# A nanobody against a pyocin knob protein from Phocaeicola

The starting design was a nanobody of 115 residues that used all three CDRs and part of its framework to meet a patch of loops and short strand segments. Its target was a pyocin knob domain-containing protein from Phocaeicola, possibly a single domain of it. Structures and outcomes alike were computed, with changes in binding estimated from modelled interfaces and never measured. Residues are numbered sequentially along each chain, without an antibody numbering scheme.

Target: MGCCNTNKFRQAYLALAGLIDFPFKYRDRVDINTDANNLTGSGFYAVYCWGEDIASKHYPIELGHIIVFQDGAGGSVSQLAISDKGTSYTRMRWGLDNWSEWRQLS

Starting design: EVQLVESGGGLVQTGDSLRLSCAASGSTFILDIMAWFRQAPGKQRELVARVNDEGQINYADFAKVRFTISRDTAKQTVYLQMSSLRPEDTAVYYCAVALRLRRYWGQGTQVTVSS

Backbone model:
């Protein structure tokens, strides 16, 4: 039993799914008082380190977001940073404190 | 949309105090950051101090002792109290704010400290 409104129903579903489909958790707003090496919970962080010496705290951006993926407690951590200017950076940690350098992707 | 009006700059002598003010208008939302930057001739613009919407403050090292930032959230106004001014503090001082990661700058106010 087909329905002539299948496309409308699908479009409504996709719009609703986009509104409520948040696959990762907003963790916190952070600034220079929190070292980027400590941002290890899966989810994302809003970065407000405007005008600071961000390298000393391991940030690749002053304003924007860092998105974090991990593979379990004590496992590896991936960080993706996206600046308010559209530049992006990635790095990984292995073990407790073995971080790669930030690599600019764009 | 956000407009910034700076005031309080001028010519002063070594040891004097000045208070800079910056009023933000054009937004009903509380600004995420209100800050002061400065730029001396031939130098890069540098942070002096900033305060966020939770009242947390950060100072540049040169400002920690002699300068005080404060914020009146109801007036959307940020202040910079500068004490014991030195010729090295001569610069254009810029009010700056951030709202939802968008940056806004004032036109700057000149501070000149004579010896």
């Amino acid at each position: 039993m087909g329905c002539c409104n299948t496309n409308k129903f699908r479009q409504a579903y996709l719009a609703l799914a986009g509104l409520i489909d948040f696959p990762f958790k907003y963790r916190d707003r952070v600034d220079i008082n929190t070292d980027a090496n400590n941002l290890t919970g899966s989810g994302f962080y809003a970065v407000y380190c405007w005008g600071e010496d961000i390298a000393s705290k391991h940030y690749p951006i002053e304003l924007g977001h860092i998105i974090v993926f991990q593979d379990g407690a004590g496992g590896s951590v991936s960080q993706l940073a996206i600046s308010d200017k559209g530049t992006s950076y990635t790095r990984m940690r292995w073990g407790l404190d073995n971080w790669s350098e930030w690599r600019q992707l764009s | 949309e956000v407009q910034l009006v700076e005031s309080g700059g001028g010519l002063v002598q070594t040891g004097d105090s000045l208070r800079l003010s910056c009023a933000a208008s054009g937004s009903t939302f509380i600004l995420d950051i209100m800050a002061w930057f400065r730029q001396a001739p031939g130098k890069q613009r540098e942070l002096v101090a900033r305060v966020n919407d939770e009242g947390q403050i950060n100072y540049a090292d040169f400002a920690k002792v002699r300068f005080t930032i404060s914020r009146d959230t109801a007036k959307q106004t940020v202040y910079l109290q500068m004490s014991s001014l030195r010729p090295e503090d001569t610069a254009v001082y810029y009010c700056a704010v951030a709202l939802r990661l968008r940056r806004y700058w004032g036109q700057g106010t000149q501070v000149t400290v004579s010896s």

The target's Trp50 lay against the binder's Ile33, Phe37, Ala96, Ala98, Arg103 and Trp105. Nearby, the binder's Leu101 rested on the target's Tyr48, Leu63 and Gly64. Charged pairs surrounded this largely nonpolar region. The binder's Asp32, Asp53 and Glu54 formed salt bridges with the target's Arg29, its Arg50 with the target's Glu52, and its Arg103 with the target's Glu62 and Asp84.

## The surroundings of the target's Trp50

The first mutant, D53Q+A96L, was a far poorer predicted binder than the starting design. The binder's Asp53 had paired with the target's Arg29, and its Ala96 had sat against the target's Trp50. Glutamine removed the charge and leucine may have crowded the ring, but the mutant had no reliable placement and the effects could not be separated.

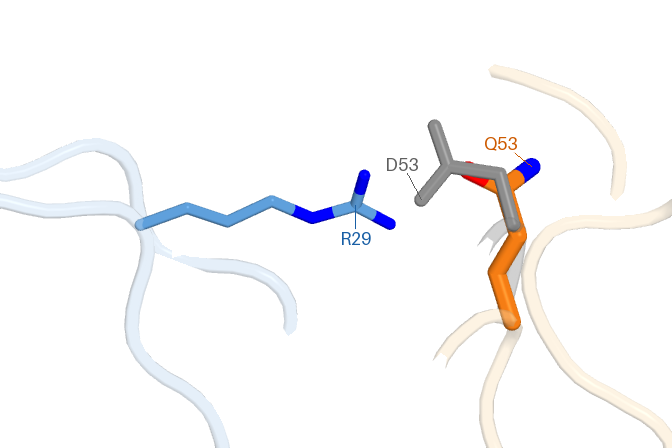
The binder's D53Q change beside the target's Arg29, with the old side chain gray, the new one orange and target residues blue. Dashes in these pictures mark polar contacts in a single prediction; the text goes by what most predictions agree on, which may be fewer bonds.

With R50H+R103Y, computed binding went down steeply. The binder's Arg50 had bridged to the target's Glu52 and hydrogen-bonded to the backbone of its Trp50, while the binder's Arg103 had reached the target's Glu62 and Asp84. Histidine and tyrosine were unlikely to replace these ion pairs, and no dependable complex emerged.

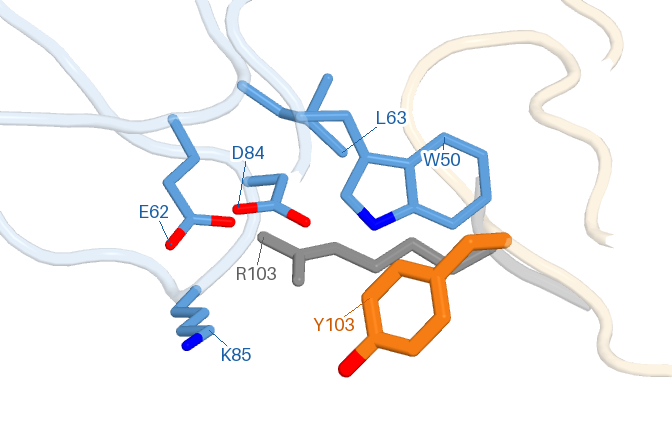
R103Y among the target's Trp50, Glu62, Leu63, Asp84 and Lys85.

## CDR2 and the loop around the target's Asn33

Q56E+N58R was computed to be favorable and became the running best. The binder's Gln56 had only grazed the target's Asp31, and its Asn58 had brushed the target's Asp31, Ile32, Asn33 and Glu52. Both new side chains hydrogen-bonded to the target's Asn33, and Arg58 also lay against the target's Glu52. Farther away, the binder's Leu101 gained a backbone hydrogen bond to the target's Tyr48 and contact with its His65.

A long, positive side chain plausibly suited this acidic neighborhood, although the binder's Glu56 brought a like charge close to the target's Asp31. Neither change was tested alone.

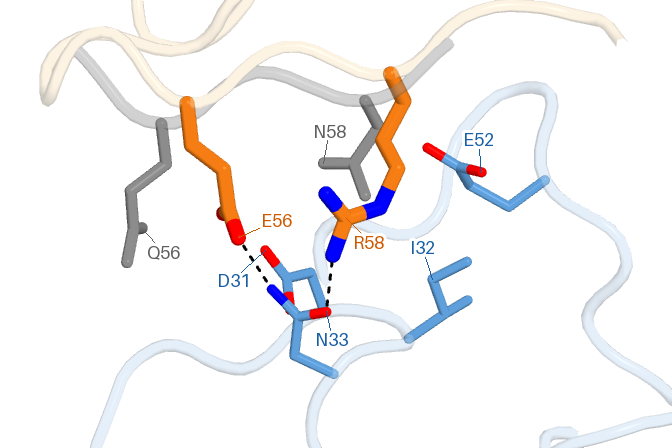
Q56E and N58R beside the target's Asp31, Ile32, Asn33 and Glu52.

## Arginines facing the target's acidic residues

R50S+R103L was far inferior to the running best by the score. The binder's Arg50 had paired with the target's Glu52, and its Arg103 with the target's Glu62 and Asp84. Serine and leucine offered no charge to these carboxylates, a likely reason why the mutant could not be placed with confidence.

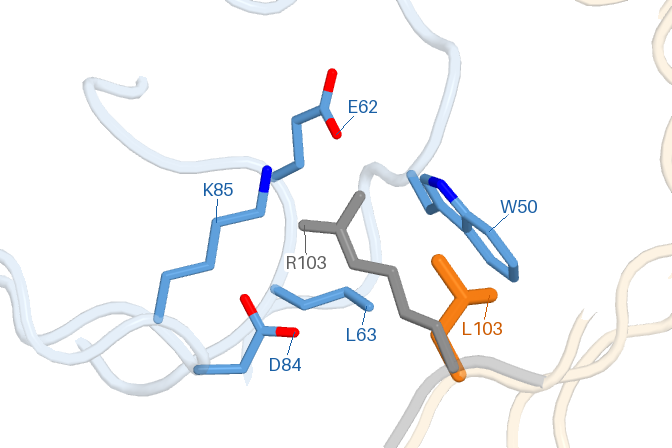
R103L, laid onto the earlier design's pose, with the target's Trp50, Glu62, Leu63, Asp84 and Lys85.

The modelled interface deteriorated sharply with R103K. The binder's Arg103 had combined its salt bridges with packing on the target's Trp50 and Leu63, despite the nearby positive charge of the target's Lys85. Lysine kept the charge but gave no settled binding mode. This suggested a role for arginine's flat guanidinium group, which can lie against other side chains while donating hydrogen bonds in several directions.

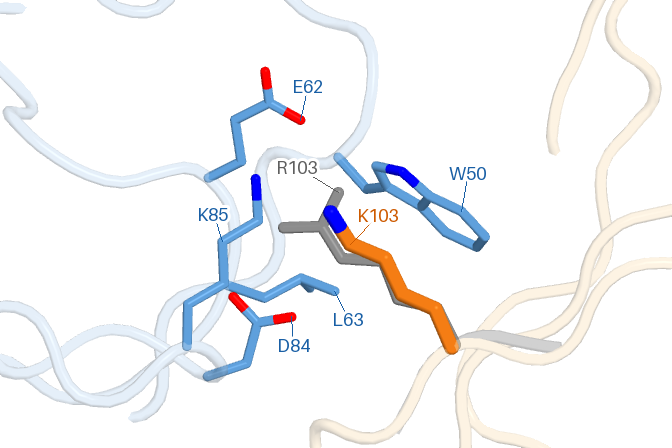
R103K near the target's Trp50, Glu62, Leu63, Asp84 and Lys85.

## Side-chain size near the target's Asn33, Tyr48 and Trp50

E56D+A96L was computed to be strongly unfavorable, and its orientation on the target was uncertain. The shorter aspartate may have fallen short of the target's Asn33, which the binder's Glu56 had reached, and leucine again replaced a small residue against the target's Trp50. Both mutants containing A96L had fared poorly, which hinted at limited room, but each carried another change.

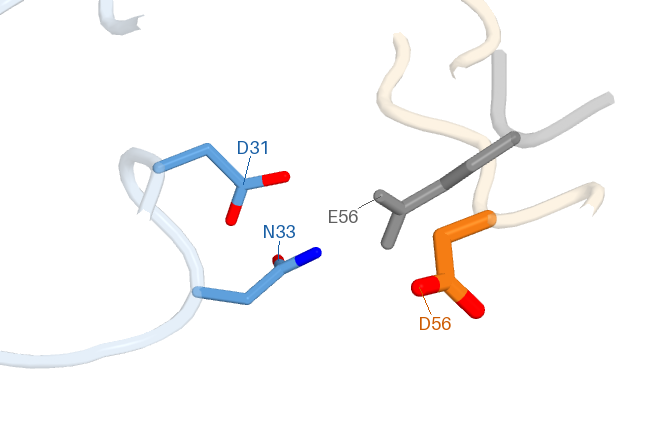
E56D next to the target's Asp31 and Asn33.

L101W made a much poorer predicted binder. The binder's Leu101 had fitted against the target's Tyr48, Leu63, Gly64 and His65, with its backbone hydrogen-bonded to that tyrosine. Tryptophan yielded no trustworthy complex, probably because its large, rigid ring could not occupy the space of a branched aliphatic chain.

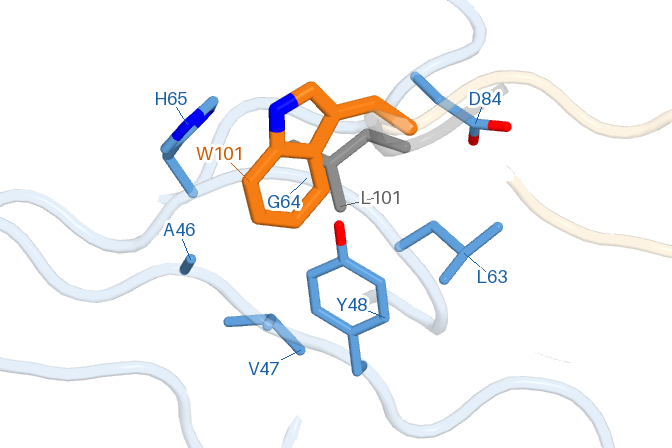
L101W with the target's Ala46, Val47, Tyr48, Leu63, Gly64, His65 and Asp84.

Computed binding went down with V97Y. The binder's Val97 had made only glancing contact with the target's Trp50, yet the mutant lacked a well-defined pose. So small a contact did not explain the loss, though the larger side chain may have disturbed CDR3 itself.

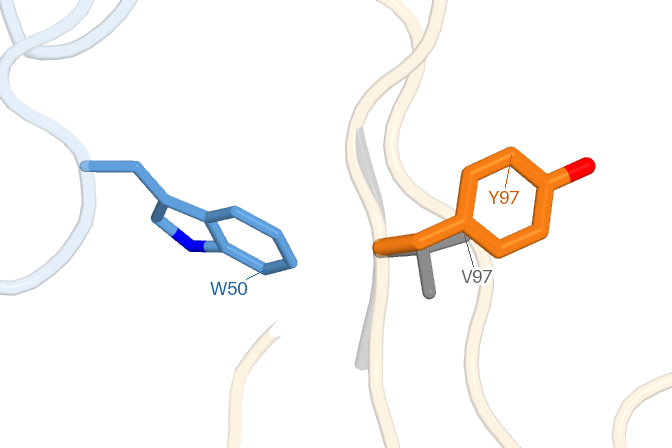
V97Y and the target's Trp50.

## The patch around the target's Glu62 and Asp84

R103Q was inferior by the score. Like the arginine, the binder's Gln103 lay against the target's Trp50 and Leu63, but a hydrogen bond to the target's Asp84 replaced the salt bridges. Elsewhere, the binder's Arg58 gained contact with the target's Ile32. The milder decline than with lysine suggested that a planar, hydrogen-bonding end group could do part of arginine's job without its charge.

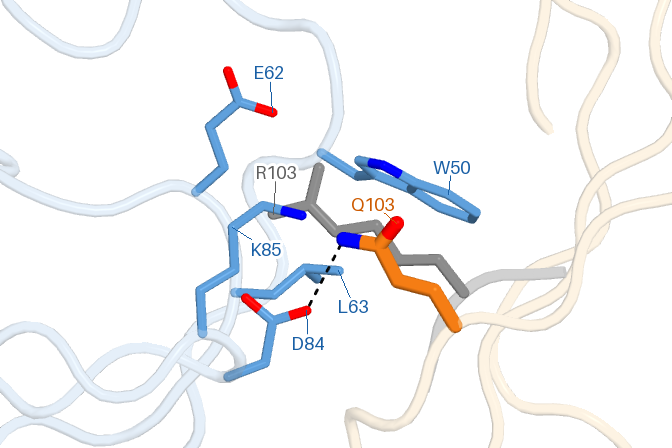
R103Q facing the target's Trp50, Glu62, Leu63, Asp84 and Lys85.

For D32W+R103F, the modelled interface deteriorated severely and no credible arrangement was found. The binder's Asp32 had paired with the target's Arg29 and both hydrogen-bonded to and packed against its Tyr48. Aromatic rings removed that charge and the charge of the binder's Arg103 together, so the cost of either change remained unknown.

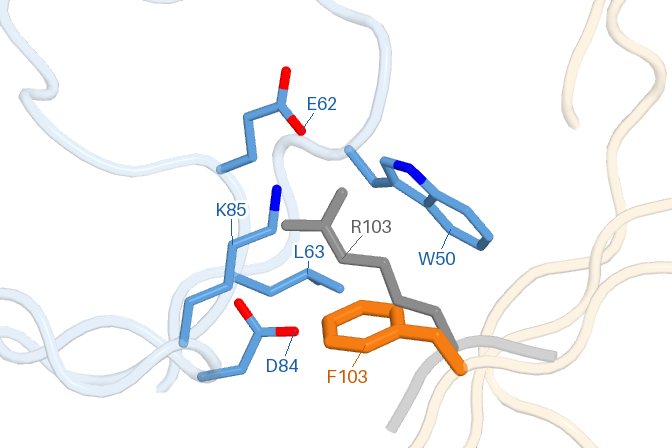
R103F, superimposed on the earlier design's pose, with the target's Trp50, Glu62, Leu63, Asp84 and Lys85.

R103L alone was computed to be highly unfavorable. In principle leucine could have packed against the target's Trp50 and Leu63 as arginine had, but it offered nothing polar to the target's Glu62 and Asp84, and the placement became unreliable. This change was therefore enough for a large predicted loss without R50S.

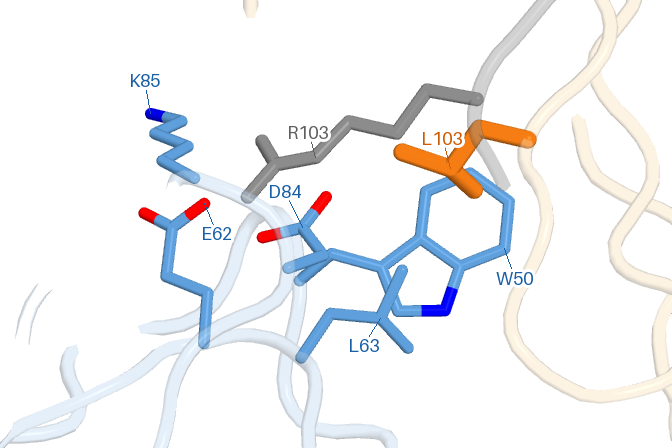
R103L amid the target's Trp50, Glu62, Leu63, Asp84 and Lys85.

## Contacts around the target's Arg29 and Asp84

E54D was superior by the score and became the running best, retaining Q56E+N58R. By this stage the binder's Glu54 only skimmed the target's Arg29, and Asp54 made no lasting target contact. The gains appeared elsewhere: the binder's Arg50 hydrogen-bonded to the backbone of the target's Tyr48, and its Arg58 formed a salt bridge with the target's Asp31. The shorter side chain may have helped indirectly, by letting CDR2 settle differently.

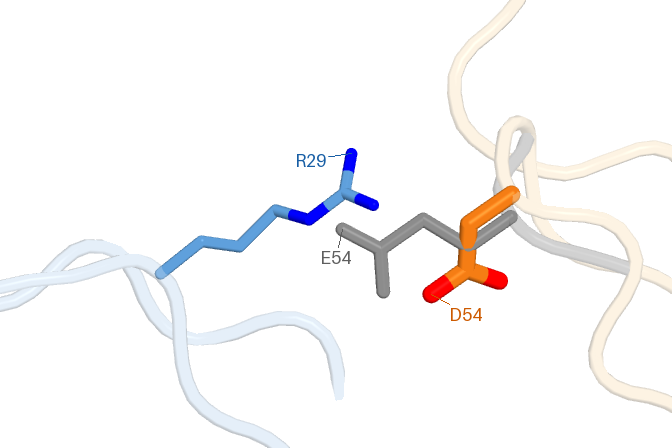
E54D near the target's Arg29.

On this new background, R103K again sent computed binding far down. The binder's Arg103 had still been packing on the target's Trp50 and Leu63 and pairing with its Glu62 and Asp84. Lysine once more left the pose unresolved, strengthening the inference that positive charge alone was insufficient.

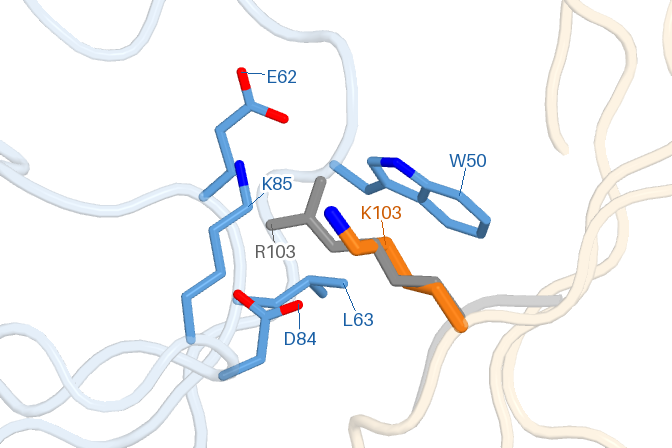
R103K set against the target's Trp50, Glu62, Leu63, Asp84 and Lys85.

The modelled interface improved with L31F+D53P, and both changes were carried into the running best. Neither leucine nor phenylalanine at binder position 31 touched the target consistently. The binder's Pro53 packed against the target's Arg29, giving up the salt bridge made by Asp53. The binder's Asp32 gained a backbone hydrogen bond to that arginine and its Ile33 regained contact with the target's Trp50, although its Arg50 now lay near the like-charged Arg29 of the target.

Proline may have steadied CDR2 while offering a nonpolar surface to the arginine's long side chain, but the gain could not be assigned to either change.

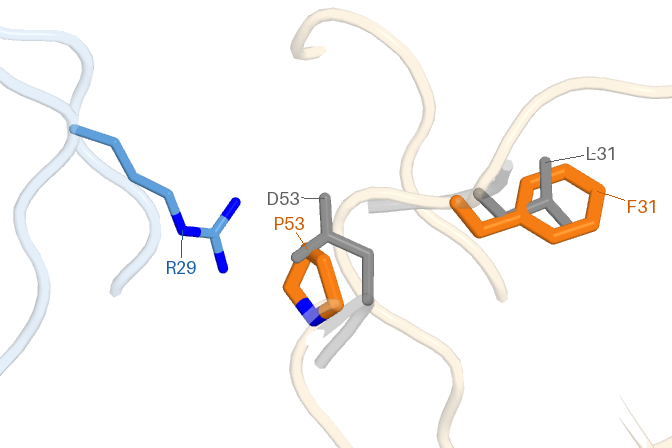
L31F and D53P, shown with the target's Arg29.

## CDR2 at the target's Asp31 and CDR3 beside its Trp50

R58H+V97M was a far poorer predicted binder. The binder's Arg58 had bridged to the target's Asp31 and Glu52, whereas the shorter, mostly neutral histidine merely brushed that region. The binder's Met97, like valine, scarcely met the target's Trp50. The binder also lost the hydrogen bonds from Asp32 and Leu101 to the target's Tyr48, and the packing of Arg50 on the target's Glu52. The missing salt bridges were a plausible cause, though methionine may have contributed.

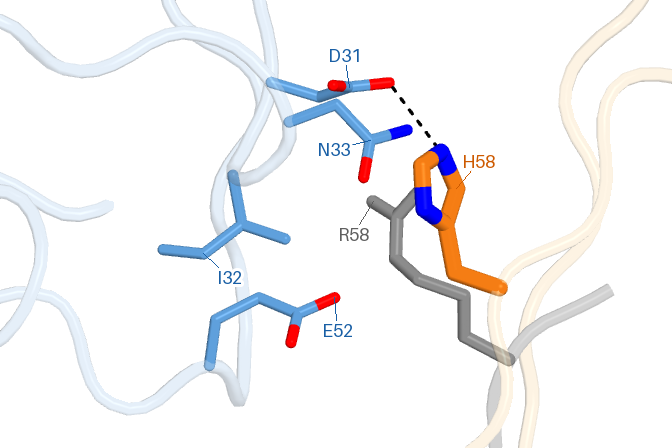
R58H beside the target's Asp31, Ile32, Asn33 and Glu52.

R103S+Y104S was markedly inferior by the score, with no convincing placement. Serine was too short to reproduce the packing of the binder's Arg103 and lacked its charge. The binder's Tyr104 had had little contact with the target's Trp50, and the effect of replacing it was not isolated.

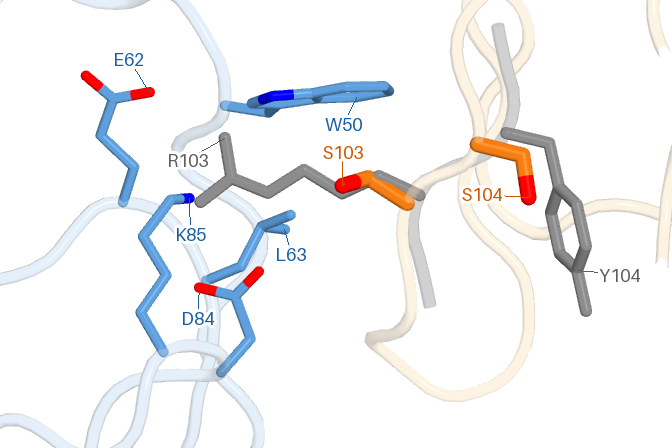
R103S and Y104S with the target's Trp50, Glu62, Leu63, Asp84 and Lys85.

## The complex as a whole

The best design overall carried L31F+D53P+E54D+Q56E+N58R. It was a far better predicted binder than the starting design, and its interface was modelled with confidence.

Final design: EVQLVESGGGLVQTGDSLRLSCAASGSTFIFDIMAWFRQAPGKQRELVARVNPDGEIRYADFAKVRFTISRDTAKQTVYLQMSSLRPEDTAVYYCAVALRLRRYWGQGTQVTVSS

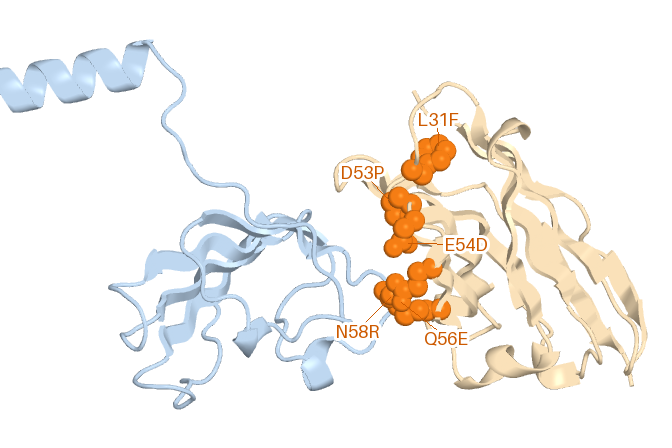
The whole final complex, with the target pale blue, the binder pale orange and side chains that differ from the start as orange spheres.

The predictions favored a nonpolar cradle for the target's Trp50, built from the binder's Ile33, Phe37, Ala96, Ala98 and Trp105, with its Leu101 against the target's Tyr48, Leu63, Gly64 and His65. They argued against tryptophan at binder position 101 and tyrosine at 97, and less conclusively against leucine at 96.

Around this center, the predictions favored arginines facing the target's carboxylates. The evidence was clearest at binder position 103, where lysine, glutamine and leucine each lowered computed binding. The binder's Arg50 and Arg58 both paired with the target's Asp31 and Glu52 in the final model, though they were replaced only alongside other changes.

At the target's Arg29, the favored design used the binder's Asp32 for a salt bridge, Asn52 for hydrogen bonding and Pro53 for packing. The binder's Glu56 reached the target's Asn33, while aspartate was preferred to glutamate at binder position 54 despite making no steady contact. Overall, the predictions favored refining the CDR2 edge while avoiding added bulk in CDR3 and the loss of the interface arginines.